# Recognition of a Nucleotidyltransferase by a Helical Minibinder

The target was a nucleotidyltransferase family protein from the Patescibacteria group, possibly a single domain of it: MSKEKLKKSIRQAIEQDPHKQDILKVSLFGSYAYGQPKPDSDVDILIEFDPKSVVGFFKLFDIKDNFEKHLEKKVDLVTPEQLSQYFRDKVLQKAEKIYERR

The starting design was an 84-residue minibinder: MFKEKVLKEFEEQLSIPEEELSDEEFEEGYKVFIKVQNLFKRIYENNEKELYLEAAKFFRKAARSMSPEGKKNMVSTIKFLLNR

This is the structural model for those sequences.
């Protein structure tokens, strides 16, 4: 699957996600963004939520399942707030935007 | 007693300060953090209560790679799972 097909599938998954209104920005990082992915590599996705939304792990699990269904690949879904500030800055600098609300 | 043991293991990690890690140190912790998320998902979806202590063990390993807010969210999540 090309990177462009991967990004298109994620955008389609977001458009159909019941939690779409909570999602502010979605970016690709790790091997699929700037590395050498293997066929069984997990897709690393950084997700940013509307600051007014209350999003716990259970919404995160729902969105992860929806992405995995559309991609037919394992997805590692994380928020910037979960990561230590030092790695967060590095990921945000290198991440490739897929979707941004508005 | 089991619940208290699990909570103690998670809550102890809230005091671990953030520190600047090498890329290798962070990547190791990140992979373990993903394991903890997957264990939470299994506990939540399949009621696999035997995994609580395993999740606590991996949370300890992941803590240096996490923010204080991320750790607090995981503790809140495990409290919810234990009490549902």
């Amino acid at each position: 699957m090309s990177k462009e097909k991967l990004k298109k599938s994620i955008r389609q998954a977001i458009e159909q996600d019941p939690h779409k209104q909570d999602i502010l920005k979605v970016s690709l990082f790790g091997s699929y963004a700037y590395g050498q992915p293997k066929p069984d590599s997990d897709v690393d996705i950084l997700i940013e939520f509307d600051p007014k939304s209350v999003v716990g792990f259970f919404k995160l699990f729902d969105i992860k399942d929806n992405f995995e269904k559309h991609l037919e690949k394992k997805v590692d879904l994380v928020t910037p707030e979960q990561l230590s500030q030092y790695f967060r800055d590095k990921v945000l600098q290198k991440a490739e935007k897929i979707y941004e609300r508005r | 007693m089991f619940k208290e043991k699990v909570l103690k293991e998670f809550e102890e990690q809230l005091s671990i300060p953030e520190e600047e890690l090498s890329d290798e140190e962070f990547e190791e912790g990140y992979k373990v953090f993903i394991k903890v998320q997957n264990l939470f998902k299994r506990i939540y979806e399949n009621n696999e209560k035997e995994l609580y202590l395993e999740a606590a063990k991996f949370f300890r390993k992941a803590a240096r790679s996490m923010s204080p807010e991320g750790k607090k969210n995981m503790v809140s999540t495990i409290k919810f799972l234990l009490n549902r």

The site on the target comprised a helical face bearing F57, F58, F61 and D65, strand residues including D44, D76 and V78, and a stretch of helix and loop from E81 to K90. Binder helix 2 crossed all these regions, flanked by loops and helix 4.

All structures and outcomes here were computed, and none was measured in an experiment. Each mutant was compared with the template, the best design up to that point.

## 1. E20M and M66F

This mutant was predicted to bind far more weakly. In the binder's loops, E20 had rested against target Y86, which methionine only grazed, while position 66 stayed marginal to target Q82 and S84. Binder F33 also lost target V78, and binder Q37 its hydrogen bond to the target L77 backbone, so the disturbance reached helix 2.

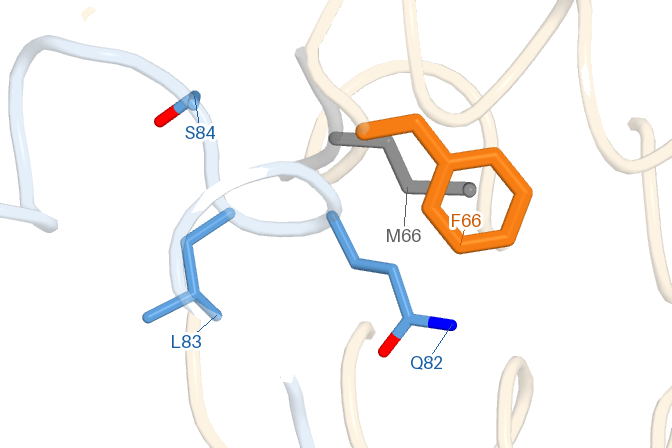
The M66F substitution beside target Q82, L83 and S84, with the old side chain gray, the new one orange and target residues blue. Dashes in these pictures mark polar contacts in a single prediction; some don't hold up in repeat predictions, and the text doesn't count them.

## 2. E18H and Y30D

By the model, this pair made binding much less likely. Binder loop residue E18 had hydrogen-bonded to target Q85, and Y30 on helix 2 had packed against target F29 and hydrogen-bonded to D44. The mutant could not be placed reliably, leaving its contacts unknown. An aspartate facing target D44 would plausibly be repelled.

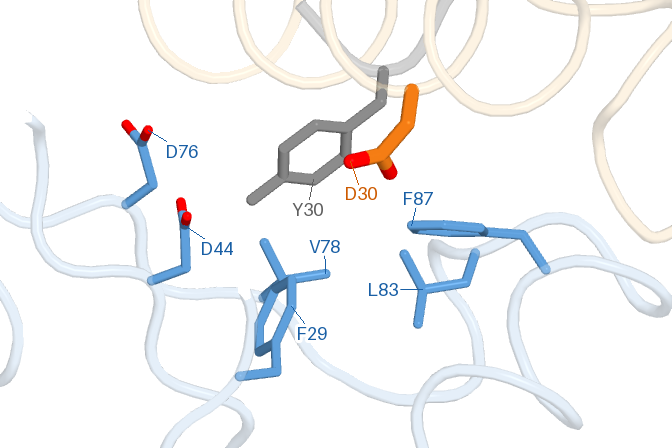
Y30D with target F29, D44, V78 and neighboring residues.

## 3. E20P and F26M

Together these substitutions were predicted to strengthen binding. Proline kept the binder loop against target Y86. On helix 2, F26 had packed against target F87, whereas methionine reached S84 and Y86 as well, perhaps because a flexible chain follows this surface better than a rigid ring. Binder E18 also gained contact with target Y86. The mutant became the template.

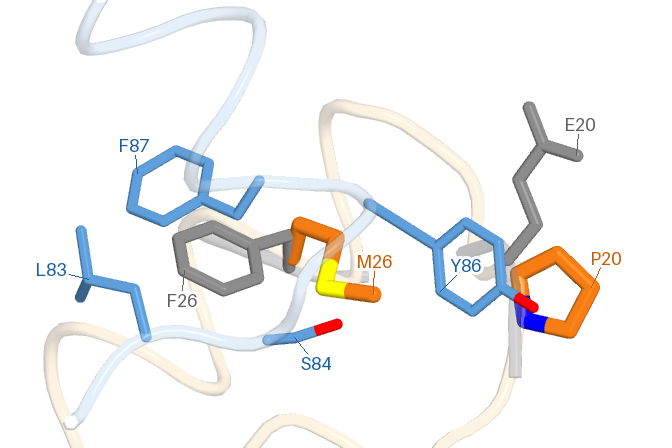
F26M and E20P with target L83, S84, Y86 and F87.

## 4. I34H and Q37L

The result was expected to be a much weaker binder. On helix 2, I34 had packed against target D76; histidine added K64 and L77, hydrogen-bonding to the latter's backbone. Leucine, like Q37, lay against target F57. However, binder K41 lost its salt bridge to target D65, and binder Y30 its contact with target L83. The local gains may have come at the cost of the helix's overall fit.

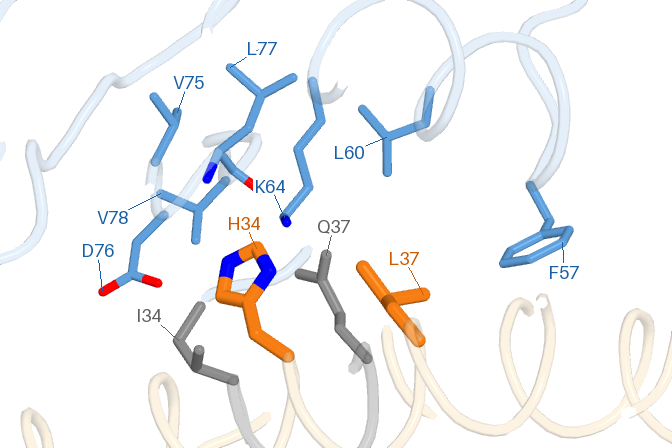
I34H and Q37L among target F57, K64, D76, L77 and their neighbors.

## 5. E18I and M26S

These changes were predicted to be harmful. Binder E18 had hydrogen-bonded to target S84 and Q85, but isoleucine, whose side chain cannot do so, made no lasting contact. The short serine at 26 retained target F87 while giving up S84 and Y86. Either loss could have contributed.

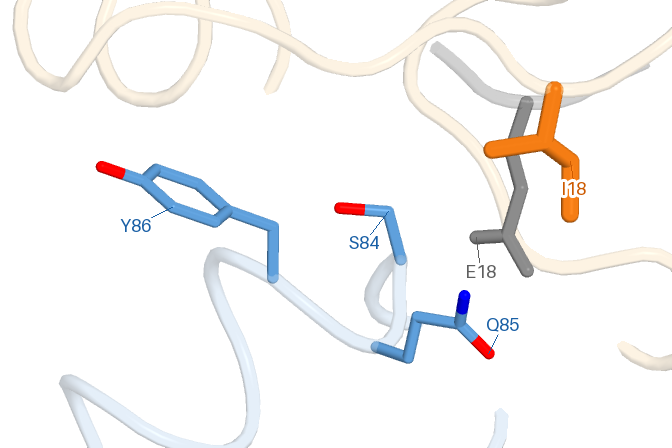
E18I beside target S84, Q85 and Y86.

## 6. E18D and E69D

Shortening both glutamates was predicted to be harmless, though no improvement. Binder D18 still hydrogen-bonded to target S84 and the Q85 backbone, despite losing the Q85 side chain. Position 69, on helix 4, skimmed target E81 in either form. The retained carboxylate apparently sufficed here, and the template stood.

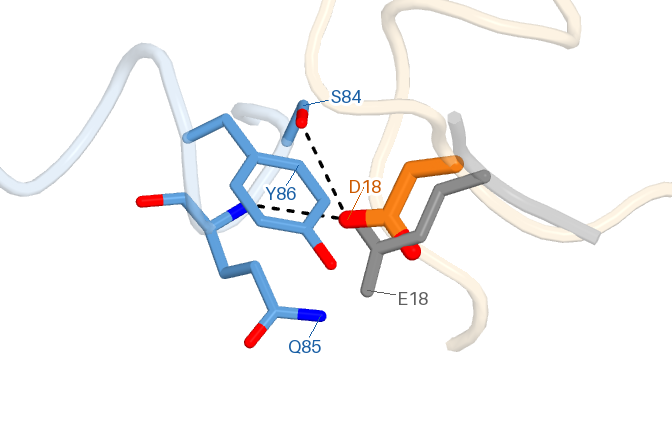
E18D beside target S84, Q85 and Y86.

## 7. M26K and F40L

Binding was predicted to weaken sharply with this helix 2 pair. Lysine kept methionine's contact with target Y86 but lost S84 and F87, and binder E18 gave up hydrogen bonds to target S84 and Q85. Position 40 only brushed target F61 before and after. A charged group ill suited to the aromatic patch seemed the likelier cause.

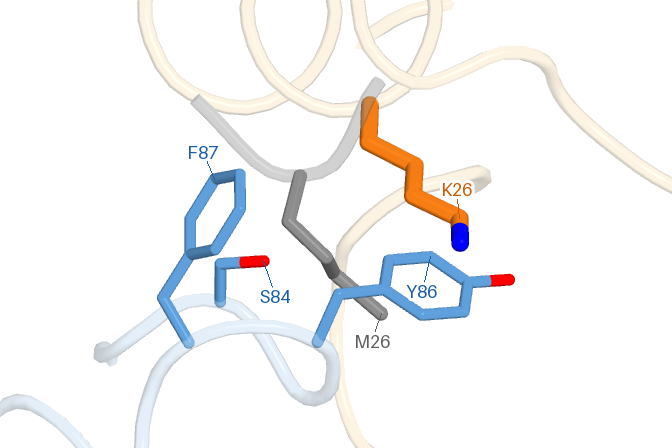
M26K with target S84, Y86 and F87.

## 8. E18D and P20D

The doubly substituted loop was expected to give a weaker binder. Neither aspartate held the target steadily, so the hydrogen bonds of position 18 and the packing of P20 on target Y86 disappeared. A new hydrogen bond from binder D23 to Y86 did not compensate. Since mutant 6 tolerated E18D, suspicion fell on P20D or the combination.

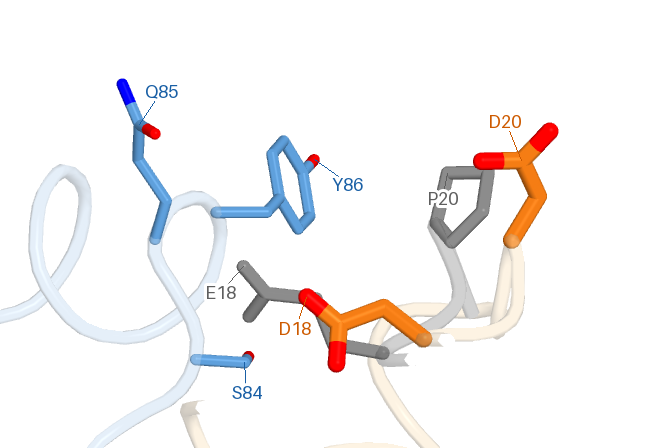
E18D and P20D near target S84, Q85 and Y86.

## 9. Q37M and M74F

Predicted binding stayed about the same. Binder Q37 and M74, on helices 2 and 4, had both packed against target F57. Their replacements made only glancing contacts, M37 near target F61 and L77, and F74 near Q82. The contacts did not explain why this loss was tolerated. Neither substitution was kept.

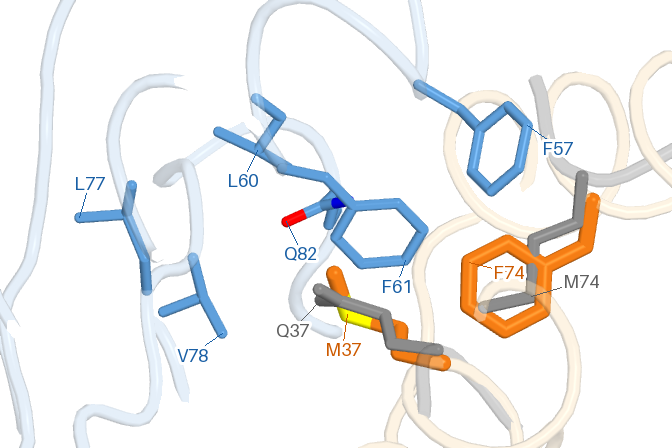
Q37M and M74F with target F57, F61, L77, Q82 and nearby residues.

## 10. Y30W and Y44R

This mutant was less likely to bind, by the model. Binder Y30 had sat among target F29, V78, L83 and F87, with a hydrogen bond to D44. Tryptophan kept most of that packing and reached target D76, but lost L83 and the hydrogen bond. Further along helix 2, arginine lay against target F58 as tyrosine had. The missing hydroxyl at 30 may have mattered, though the arginine could share responsibility.

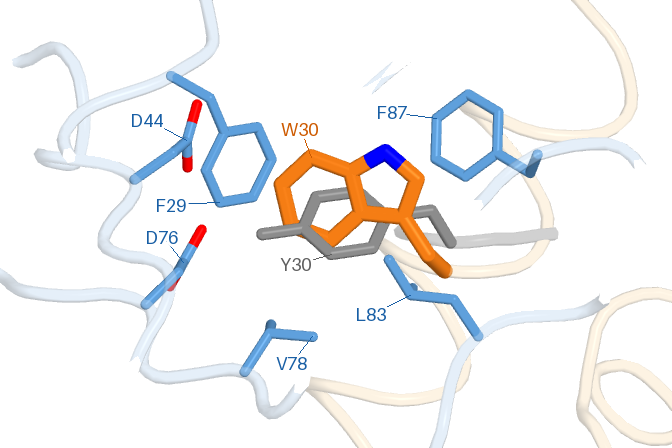
Y30W among target F29, D44, D76, V78, L83 and F87.

## 11. E19F and S67A

These loop substitutions were predicted to be very harmful. Binder E19 had been peripheral to target S84 and Y86, whereas S67 had hydrogen-bonded to the target backbone at E81 and Q82. No dependable arrangement emerged for the mutant. Alanine lacks serine's hydroxyl, a plausible explanation, but an effect of the new phenylalanine could not be excluded.

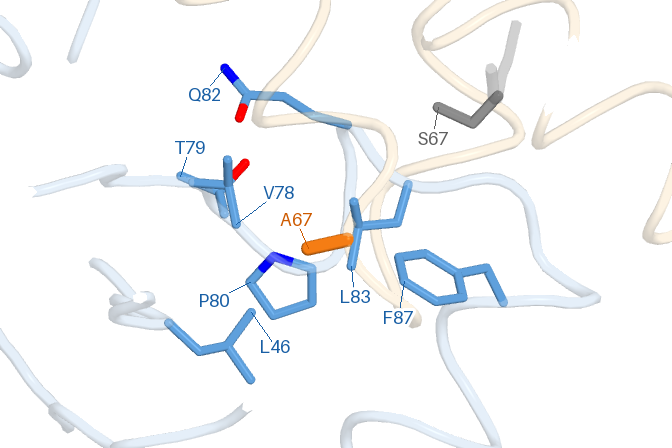
S67A, with the mutant overlaid on the earlier design's pose, near target V78, T79, P80 and Q82.

## 12. M74F and F80E

This helix 4 pair was predicted to leave binding essentially unchanged. Binder F74 packed against target F57 as methionine had, and E80 took over the phenylalanine's contact with target F58. Glutamate's methylene groups can lie against a ring, which might explain the tolerance. The template was retained.

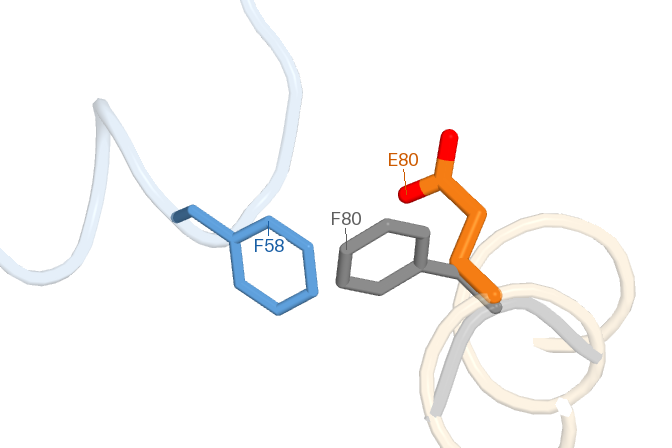
F80E beside target F58.

## 13. E18T and E19D

Weaker binding was predicted for this mutant. Binder T18 touched target S84 but made none of glutamate's hydrogen bonds, and D19 lost even the slight contact of E19. Binder M26 also slipped off target S84. Threonine was probably a poor stand-in for a carboxylate.

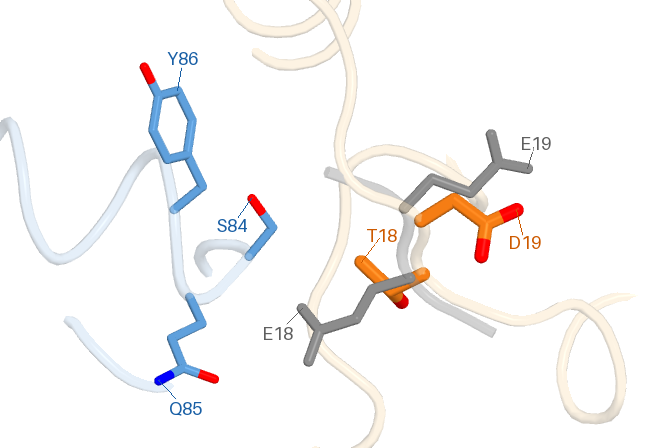
E18T and E19D near target S84, Q85 and Y86.

## 14. E18T and S65E

This combination was expected to be a far weaker binder. On helix 3, S65 had scarcely met target S84, whereas glutamate hydrogen-bonded to it through side chain and backbone. Yet binder T18 only grazed S84, M26 lost it, and Y30 lost packing against target D44 and L83. The new bonds may have drawn the binder away from more valuable contacts.

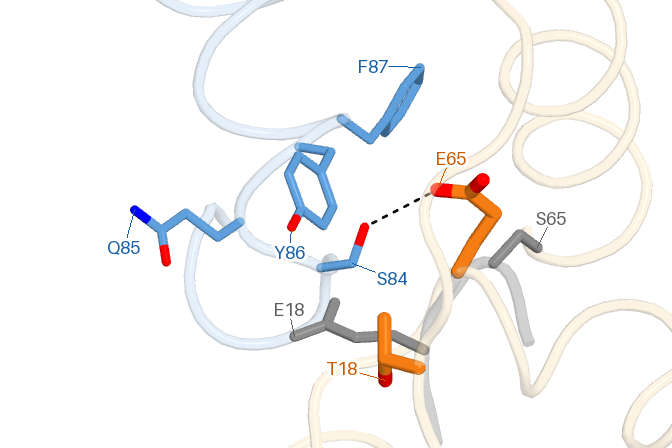
E18T and S65E with target S84, Q85, Y86 and F87.

## 15. F40L and N73L

The mutant was predicted to bind more tightly. On helix 4, N73 had hardly reached target F57, while leucine packed against both G56 and F57. Binder F33 also gained contact with F57. Position 40 remained marginal to target F61, so better nonpolar cover of F57 was the likelier explanation, although N73L was never tried alone. Both substitutions entered the template.

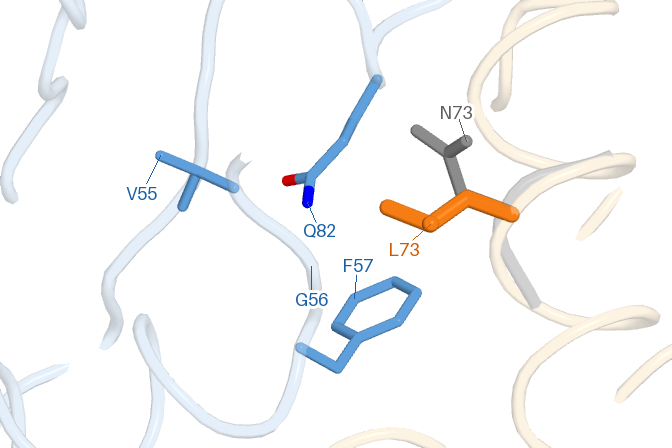
N73L with target V55, G56, F57 and Q82.

## 16. P20E and F58D

These substitutions were predicted to be neutral and were not adopted. Restored binder E20 packed against target Y86 as proline had. The binder's own F58, on helix 3, made no stable target contact, nor did its replacement. That proline could be given up suggested that F26M supplied much of the gain in mutant 3.

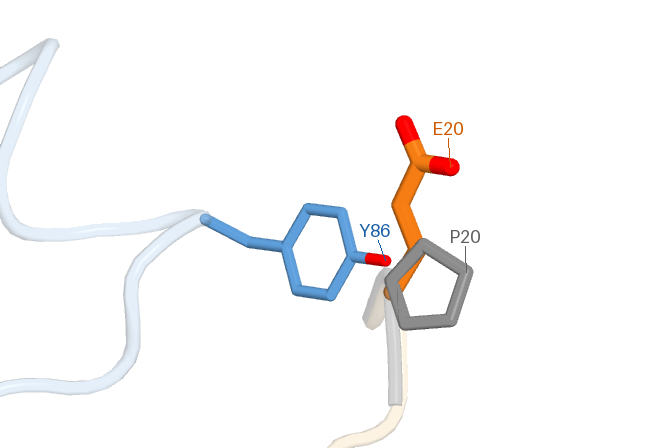
P20E beside target Y86.

## The final design

Mutant 15, carrying E20P, F26M, F40L and N73L, was the best overall. Its interface was modelled with confidence, and it was predicted to bind far more tightly than the starting design.

Its sequence was: MFKEKVLKEFEEQLSIPEEPLSDEEMEEGYKVFIKVQNLLKRIYENNEKELYLEAAKFFRKAARSMSPEGKKLMVSTIKFLLNR

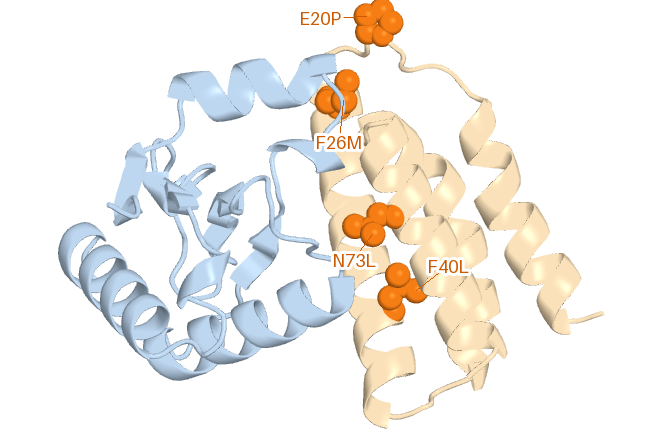
The final complex, with the target pale blue, the binder pale orange and side chains that differ from the start as orange spheres.

## What the target wants

The predictions favored nonpolar cover for the target's aromatic patches: methionine at binder position 26 against Y86 and F87, and leucine at 73, alongside F33, against F57. Proline or glutamate served at binder position 20, and positions 74 and 80 tolerated change.

The favored polar anchors on the binder were a carboxylate at 18 for target S84 and Q85, tyrosine at 30 for D44 and its hydrophobic surroundings, K41 for D65, and S67 for the backbone at E81 and Q82.

Because substitutions came in pairs, the cautions are inferences. The predictions argued against removing the acid at binder position 18, placing a short or charged residue at 26, replacing Y30 or S67, and adding contacts at 34 or 65 at the expense of those along helix 2.